Editing a minibinder against a ketosteroid isomerase-like protein

The target is a ketosteroid isomerase-like protein from Alphaproteobacteria.

Target sequence: MLAATLAAAGLAQRVAAQPAAVPPALGQHVAAYSAAWGSRDPARIPALHTADTVFDLRVDGETPAVGRQAAQAQFARILRDNPGYASTVGKVGFGPDFVVIEYTIAMDPAVPFALGRFCYQPTGVAYTVPAIDVIRFREGLVSEKVTFLDTEVIRANSRDTVALKAGR

Starting binder: MDVDAYRMTYEVAISAEELDELVERIKDRLAEHGVDLSNVMVFADRADLDEGSVVFIEVFYMITEDDGDVDIDEVLDSLDELIDEVED

Predicted starting complex, target first:
């Protein structure tokens, strides 16, 4: 427990110039959440979210998913659009009830996919995209997840990028 | 060469058997309006949670100069009508 918590919270050594103790429960919640994503089963992730959760994929043109059902649909979309999805954690910062995770996403899309205002045409060559999550917890469950990622890296690694036309 | 890309999402309460049928009907409607099905992807995710069951459907398609004169407004109206019929 402590060794695994310290390994996961090895991230606490990156918290500010005056390190504060990582709440033990928060480190455990982050580990459980990361394991759910590692399963690549988007149906397992909503169980770790509050019923009123918000998943805000903060890319211009994306609408926040409100509630676990909508969040699950977005998780499924992310994993579907990128069959090679994997994340590599870099720096982690802990607040009282939230975590900031700097990480990279392994990208290996096989077909065109939509993100924000664009359709990206993959080249077939895998790449990585830097990202930041801000994840807020309430009673051990994710109440809000905000994701920023570098869409210019996606564009630079795409054969072509086409603007999405207005639908409904 | 110009490509127009469209993404539409629907939220419906249907069974798994009804979902397979709906996906095929969506593709049929797109083909009826001249959309090349090789440029169509229809995705569905069923969320069965304590708050209920729902299916989110995403229809993504591209229209090229080779597809001729596709009337996008008629496509959108036709898909909306189809979704309305399923929820009746």
């Amino acid at each position: 427990m402590l060794a695994a918590t310290l390994a996961a919270a090895g991230l606490a050594q990156r918290v500010a110039a005056q390190p504060a103790a990582v709440p033990p429960a928060l480190g455990q919640h982050v580990a459980a959440y990361s394991a759910a994503w590692g399963s690549r089963d988007p149906a397992r992730i909503p169980a770790l979210h509050t019923a009123d959760t918000v998943f805000d994929l903060r890319v211009d043109g994306e609408t926040p998913a409100v509630g676990r059902q909508a969040a699950q649909a977005q998780f499924a979309r992310i994993l579907r659009d990128n069959p090679g999805y994997a994340s590599t954690v870099g720096k982690v910062g802990f607040g009282p009830d939230f975590v900031v995770i700097e990480y990279t996403i392994a990208m290996d899309p096989a077909v065109p996919f939509a993100l924000g205002r664009f359709c990206y045409q993959p080249t077939g060559v895998a790449y990585t995209v830097p990202a930041i999550d801000v994840i807020r917890f309430r009673e051990g469950l994710v109440s809000e997840k905000v994701t920023f990622l570098d869409t210019e890296v996606i564009r630079a690694n795409s054969r072509d990028t086409v603007a999405l036309k207005a639908g409904r | 060469m110009d490509v127009d890309a469209y993404r539409m999402t629907y939220e419906v309460a249907i069974s798994a058997e009804e979902l397979d049928e709906l996906v095929e009907r969506i593709k049929d409607r797109l083909a009826e309006h001249g959309v090349d099905l090789s440029n169509v992807m229809v995705f569905a995710d069923r969320a069965d949670l304590d708050e209920g069951s729902v299916v989110f459907i995403e229809v993504f398609y591209m229209i090229t100069e080779d597809d001729g004169d596709v009337d996008i407004d008629e496509v959108l109206d036709s898909l909306d009508e189809l979704i309305d019929e399923v929820e009746d």

Every structure and every effect on binding described here comes from computation, with no measurement behind it.

The first step is Ala47→Val, on the binder's second strand, where alanine rests against target Gln69. Is predicted binding enhanced? No, it is diminished, and the starting design remains the reference, the best design so far. The variant has no reliable docking position, so contacts cannot explain the loss.

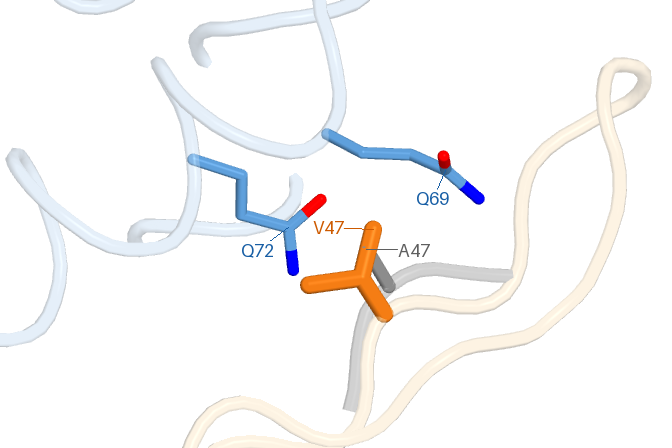
Ala47→Val beside target Gln69 and Gln72, with the old side chain gray, the new one orange and target residues blue. In every panel, a dashed line is a polar contact in that particular model; a bond that most other predictions lack is treated as absent in the text.

Binder Phe56, on the third strand, lies against Gln69, Ala70 and Ala73 of a target helix. Is Phe56→Leu likely to harm binding? Yes, it is predicted to be very harmful. No convincing bound arrangement emerges. Leucine is still hydrophobic, but may cover this patch less well than a broad, flat ring.

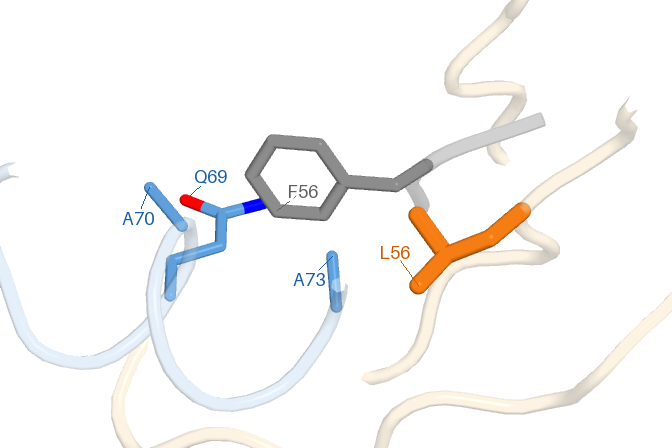
Phe56→Leu with target Gln69, Ala70 and Ala73.

Were the binder to carry Ala47→Pro, again replacing the alanine against target Gln69, how would it fare? Likely far worse than the reference. Its placement is uncertain, but proline restricts the backbone and lacks an amide hydrogen, so it could distort the strand.

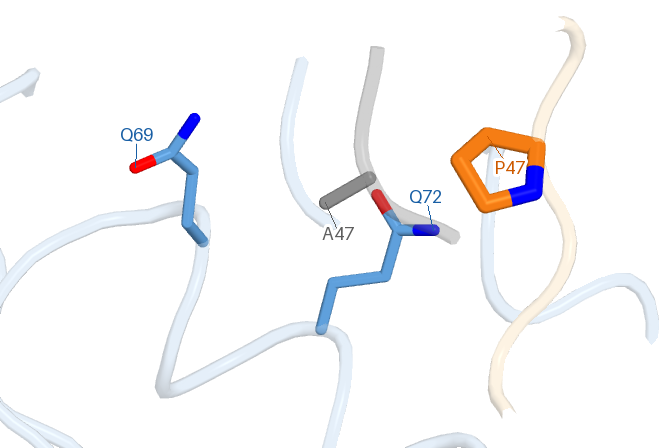
Ala47→Pro, overlaid on the earlier design's pose, near target Gln69 and Gln72.

This step combines Val54→Ala, Phe56→Ala and Glu58→Asp along the third strand. Valine touches target Gln69, phenylalanine covers its helix patch, and glutamate forms a salt bridge with target Arg80. Would you expect these edits to destabilise the complex? Yes, it is likely much less stable, with no dependable binding mode. Three shorter side chains may fail to reach the helix, though their effects cannot be separated.

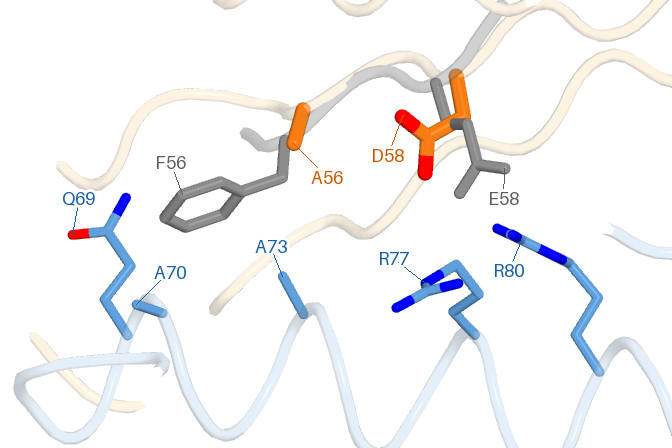
Phe56→Ala and Glu58→Asp with target Gln69, Ala70, Ala73, Arg77 and Arg80.

Is binding enhanced by Val54→His alone, replacing the valine against target Gln69? No, predicted binding is greatly diminished. The variant cannot be placed with confidence, and one possibility is that a larger, polar ring fits poorly here.

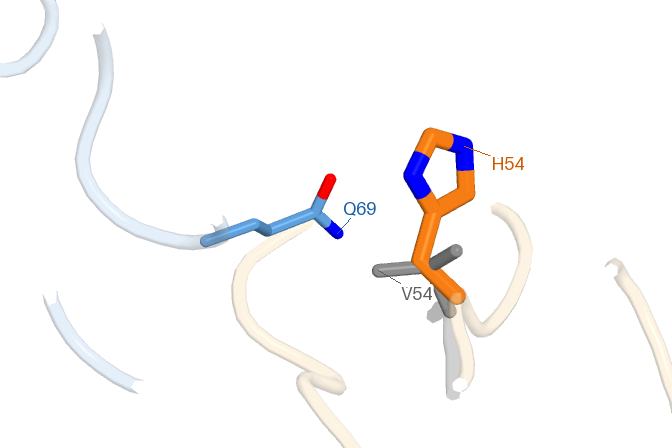
Val54→His next to target Gln69.

Next come Met41→Phe, Glu51→Gln and Val54→Ile. The second-strand methionine touches target Val111, the loop glutamate pairs with target Arg68, and both glutamate and valine meet target Gln69. Is the combination likely to be harmful? Yes, the predicted harm is large. The bound geometry is unresolved, leaving added bulk and lost charge as possible causes.

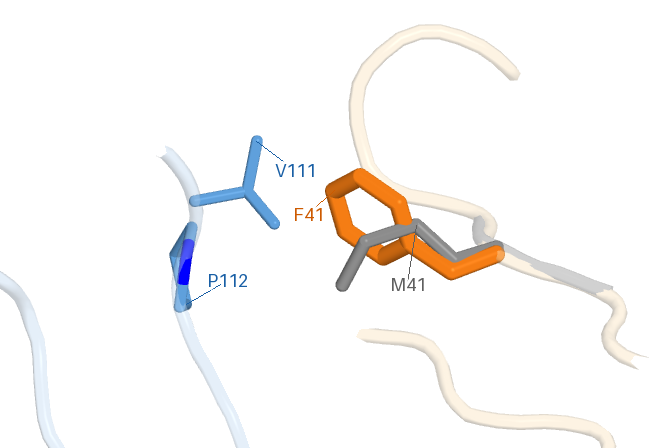
Met41→Phe with target Val111 and Pro112.

Binder Phe43, on the second strand, leans on target Arg80, which also pairs with binder Glu58. The backbone of binder Arg46 hydrogen-bonds to target Gln72. How would a design with Phe43→Ile, Arg46→Leu and Glu58→Phe fare? Likely far worse than the reference. It finds no clear position on the target. Changing both partners of Arg80 at once may be costly.

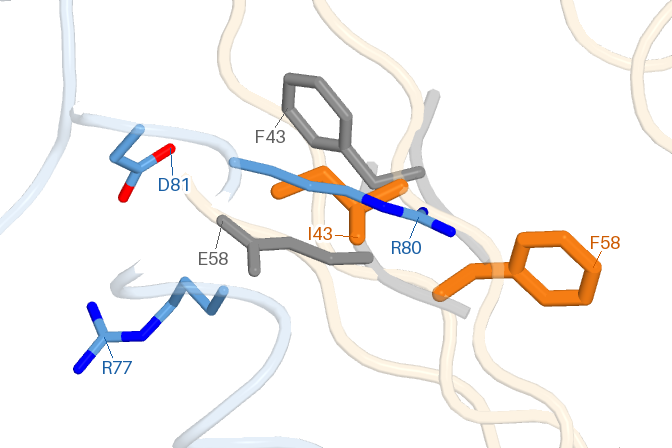
Phe43→Ile and Glu58→Phe with target Arg77, Arg80 and Asp81.

Now consider Asp4→Glu, Leu49→Gly and Phe60→Leu. The first-strand aspartate forms a salt bridge with target Lys165, the loop leucine touches target Pro46, Arg68 and Gln69, and the third-strand phenylalanine meets target Pro112 and Cys119. Would you expect the complex to be destabilised? No, it is likely stabilised, and all three edits enter the reference.

Binder Glu4 touches Lys165 without the salt bridge, Gly49 only grazes Gln69, and Leu60 nestles against target Phe113, Ala114 and Cys119. Binder Val3 and Ala5 gain contact with target Val162, and binder Arg7 with target Leu164. Meanwhile, binder Met41 leaves target Val111, binder Asp45 loses its hydrogen bond to target Gln72, and binder Glu51 its salt bridge to target Arg68. Closer packing along the first strand may outweigh these losses, but no single edit can take the credit.

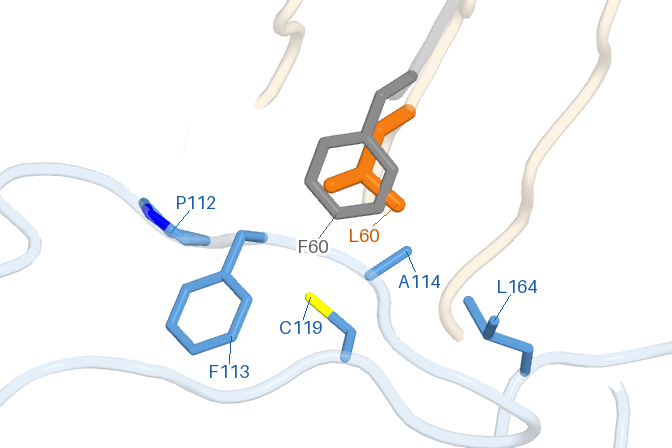
Phe60→Leu among target Pro112, Phe113, Ala114, Cys119 and Leu164.

Binder Arg7 touches target Ala114 and Leu164, close to the like charge of target Arg77. Binder Phe43 meets target Arg80, and Leu60 sits by target Phe113, Ala114 and Cys119. Is binding enhanced by Arg7→Gln, Phe43→Ser and Leu60→Thr? No, it is predicted to fall sharply, and no trustworthy complex emerges. Lost hydrophobic surface plausibly outweighs any relief of charge repulsion.

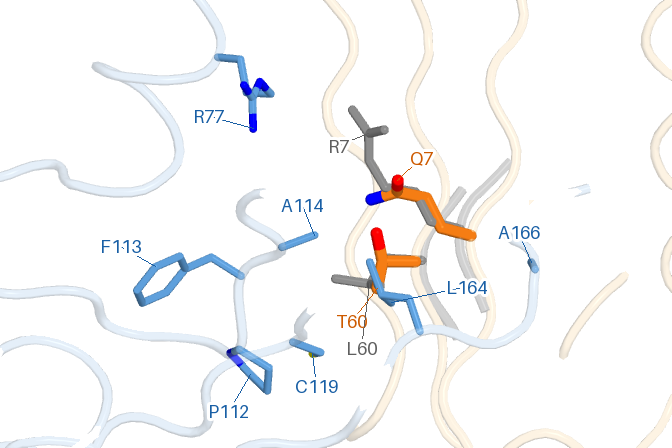
Arg7→Gln and Leu60→Thr with target Arg77, Phe113, Ala114, Cys119 and Leu164.

The next edits are Glu4→Arg, Arg46→Asp and Asp48→Ser. The glutamate touches target Lys165, the arginine's backbone bonds to target Gln72, and the aspartate brushes target Gln69 and Gln72. Are they likely to harm binding? Yes, harm is predicted. The edited positions keep similar contacts, but binder Asp45 loses a salt bridge to target Arg80. That loss may contribute, as may a positive charge beside Lys165.

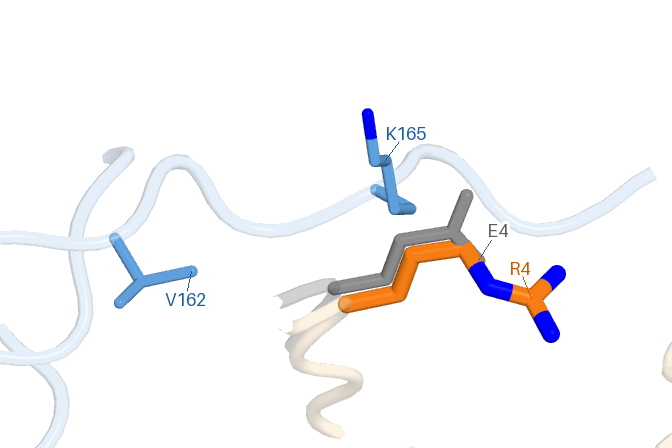
Glu4→Arg with target Val162 and Lys165.

Were the binder to carry Phe56→Gln, replacing the ring over target Gln69, Ala70 and Ala73, how would it fare? Likely worse than the reference. Glutamine keeps only Ala73. New contacts from binder Phe43 to target Val111 and binder Met62 to target Gln121 apparently cannot compensate. The target's two alanines seem to prefer a broad, nonpolar partner.

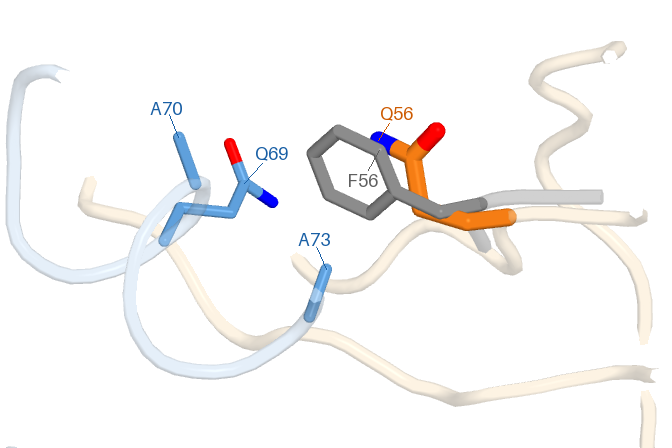
Phe56→Gln facing target Gln69, Ala70 and Ala73.

Binder Asp45, on the second strand, touches target Ala76 and forms the salt bridge with target Arg80. Would you expect Asp45→Tyr to destabilise the complex? No, it is likely much more stable, and this variant becomes the reference.

Tyrosine spreads across target Pro42, Gln72, Ala73 and Ala76 and hydrogen-bonds to Gln72. Elsewhere, binder Arg7 gains a salt bridge to target Glu62, binder Met41 regains target Val111, and the backbone of binder Val42 bonds to target Arg80. Binder Ala47 and Val54 lose their packing against target Gln72 and Gln69, respectively. The target's small alanines probably leave room for a ring, whose buried surface is worth more than the old charge pair.

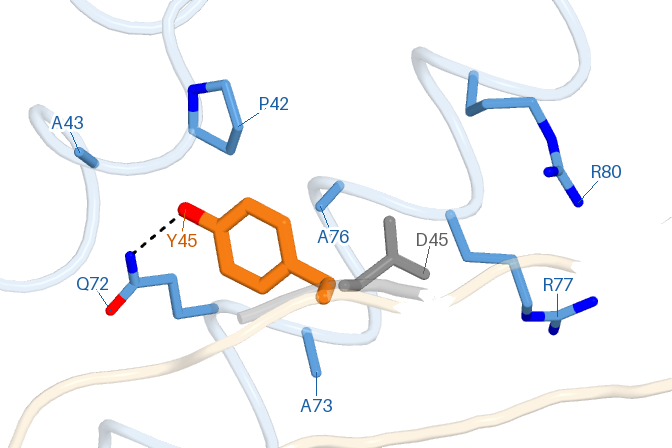
Asp45→Tyr with target Pro42, Gln72, Ala73, Ala76 and Arg80.

Binder Phe43 now rests on target Ala76, Arg77 and Arg80. Is binding enhanced by Phe43→Tyr? No, modelled binding is diminished. Tyrosine retains only Arg80, and the contacts just gained by binder Arg7, Met41 and Val42 disappear. The added hydroxyl may be hard to accommodate, shifting the ring and its neighbours.

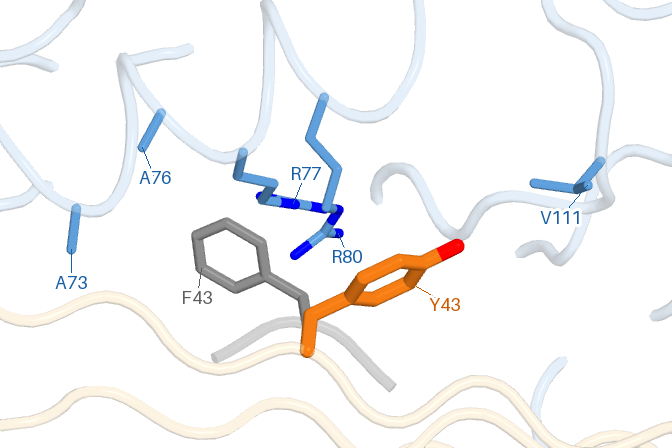
Phe43→Tyr with target Ala76, Arg77, Arg80 and Val111.

Binder Met41 touches target Val111 and Pro112, binder Ala47 contacts target Gln69 through packing and a backbone hydrogen bond, and binder Asp66, in a loop, has no lasting target contact. Are Met41→Ser, Ala47→Val and Asp66→Glu together likely to harm binding? Yes, they are predicted to.

Serine keeps both neighbours and hydrogen-bonds to target Arg80, valine touches target Gln69, Gln72 and Ala73, and glutamate stays unengaged. However, the backbone bond at binder position 47 is gone, along with binder Arg7's salt bridge to target Glu62. Those losses may matter more than the added contacts.

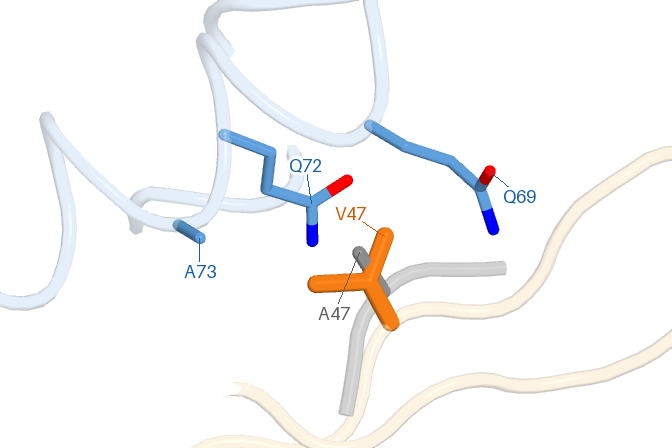
Ala47→Val with target Gln69, Gln72 and Ala73.

How would the binder fare with Phe56→Ser, at the ring that still covers target Gln69, Ala70 and Ala73? Likely far worse than the reference. Serine hardly reaches Ala73, and binder Val42 loses its backbone bond to target Arg80. Binder Glu58 is no longer near the like charge of target Asp81, but that relief seems small beside the cost of uncovering the helix.

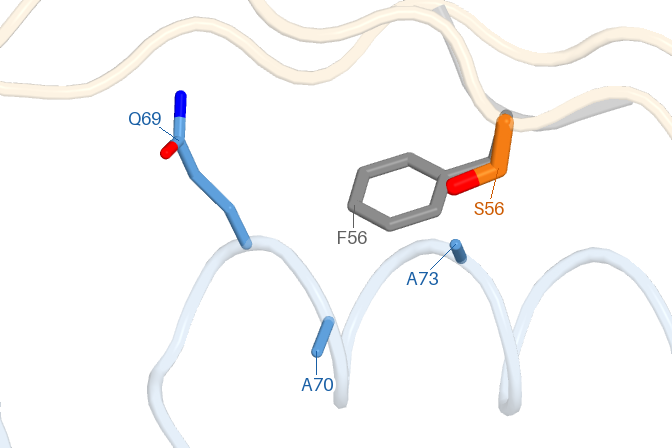
Phe56→Ser opposite target Gln69, Ala70 and Ala73.

This step makes Arg7→His, Ser53→Ile and Leu60→Ser. The arginine pairs with target Glu62 and touches target Ala114 and Leu164, the serine skims target Gln69, and the leucine meets target Phe113, Ala114 and Cys119. Would you expect a destabilised complex? Yes, likely severely so, with no reliable bound structure. As with threonine earlier, a small polar residue at binder position 60 may suit its nonpolar surroundings poorly, though neither was tested alone.

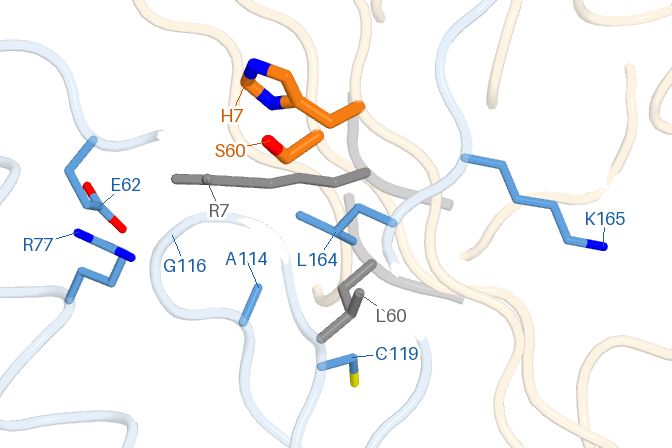
Arg7→His and Leu60→Ser with target Glu62, Arg77, Ala114, Cys119 and Leu164.

Binder Arg7 has those same partners, while binder Met8 lightly touches target Arg168 and binder Asp48 brushes target Gln69 and Gln72. Is binding enhanced by Arg7→Gln, Met8→Trp and Asp48→Tyr? No, predicted binding is greatly diminished.

Glutamine keeps target Leu164 and makes backbone hydrogen bonds with target Lys165 and Gly167, but gives up target Glu62 and Ala114. Tryptophan still only grazes Arg168, and tyrosine bonds to Gln72 through its backbone. The two rings seem to add little packing to offset the lost salt bridge.

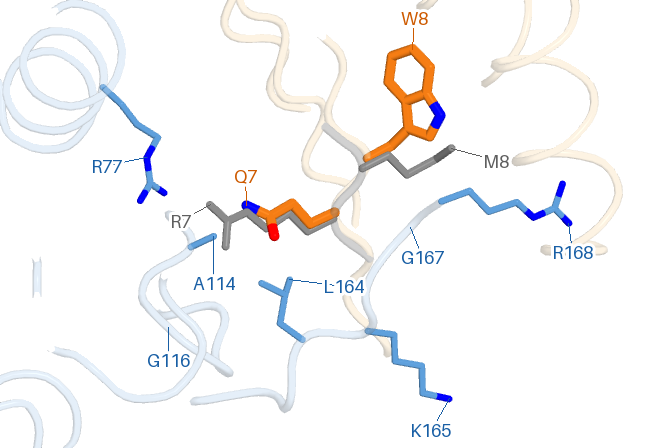
Arg7→Gln and Met8→Trp with target Ala114, Leu164, Lys165, Gly167 and Arg168.

Binder Tyr45 spans target Pro42, Gln72, Ala73 and Ala76. Is Tyr45→Gly likely to harm binding? Yes, a large loss is predicted. Glycine holds no steady contact, binder Phe56 slips off target Gln69 and Ala70, and binder Val42 loses its bond to target Arg80, although binder Asp48 gains a backbone bond to Gln72. The tyrosine probably helps seat its neighbours as well as supplying contacts itself.

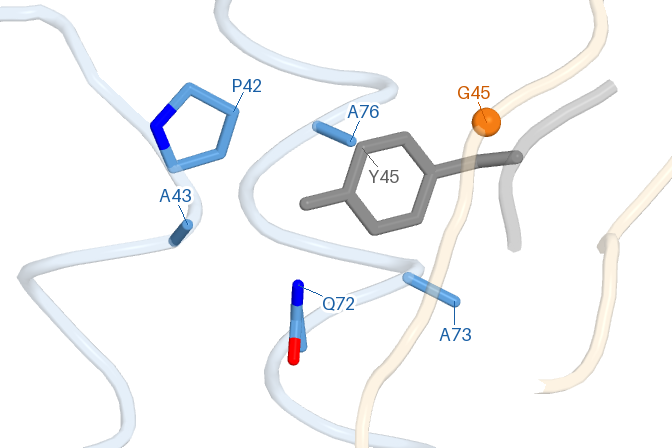
Tyr45→Gly with target Pro42, Ala43, Gln72, Ala73 and Ala76.

The best design overall carries Asp4→Glu, Asp45→Tyr, Leu49→Gly and Phe60→Leu. It is predicted to bind far better than the start, with a confidently modelled interface.

Final sequence: MDVEAYRMTYEVAISAEELDELVERIKDRLAEHGVDLSNVMVFAYRADGDEGSVVFIEVLYMITEDDGDVDIDEVLDSLDELIDEVED

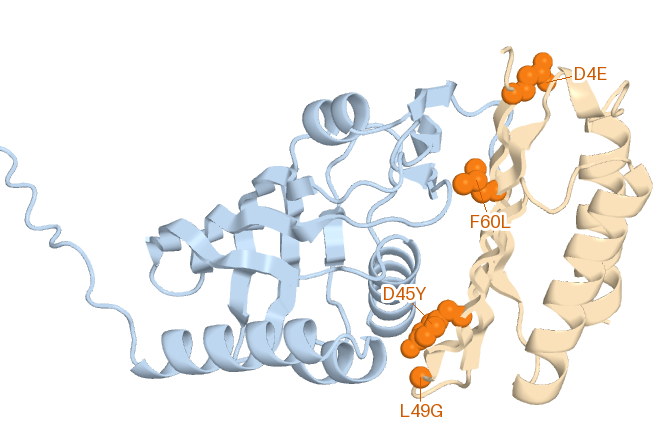
The final complex, with the target pale blue, the binder pale orange and side chains that differ from the start as orange spheres.

For this target, the predictions favor aromatic side chains laid across its helix from Gln69 to Arg80. Tyrosine at binder position 45 gives the clearest gain, combining broad packing with a hydrogen bond. Phenylalanine is preferred over leucine, glutamine and serine at binder position 56, and over tyrosine at 43. Nearby, alanine suits binder position 47 better than valine or proline, and valine suits 54 better than histidine.

Around target Val111 to Cys119 and Val162 to Lys165, the evidence comes from combined edits and is less certain. There the predictions favor a binder with hydrophobic Met41 and Leu60, a closely packed first strand, and Arg7, which can both lie against target Leu164 and pair with target Glu62. They argue against shrinking the rings, replacing hydrophobic contacts with small polar residues, or adding bulk where a side chain scarcely meets the target.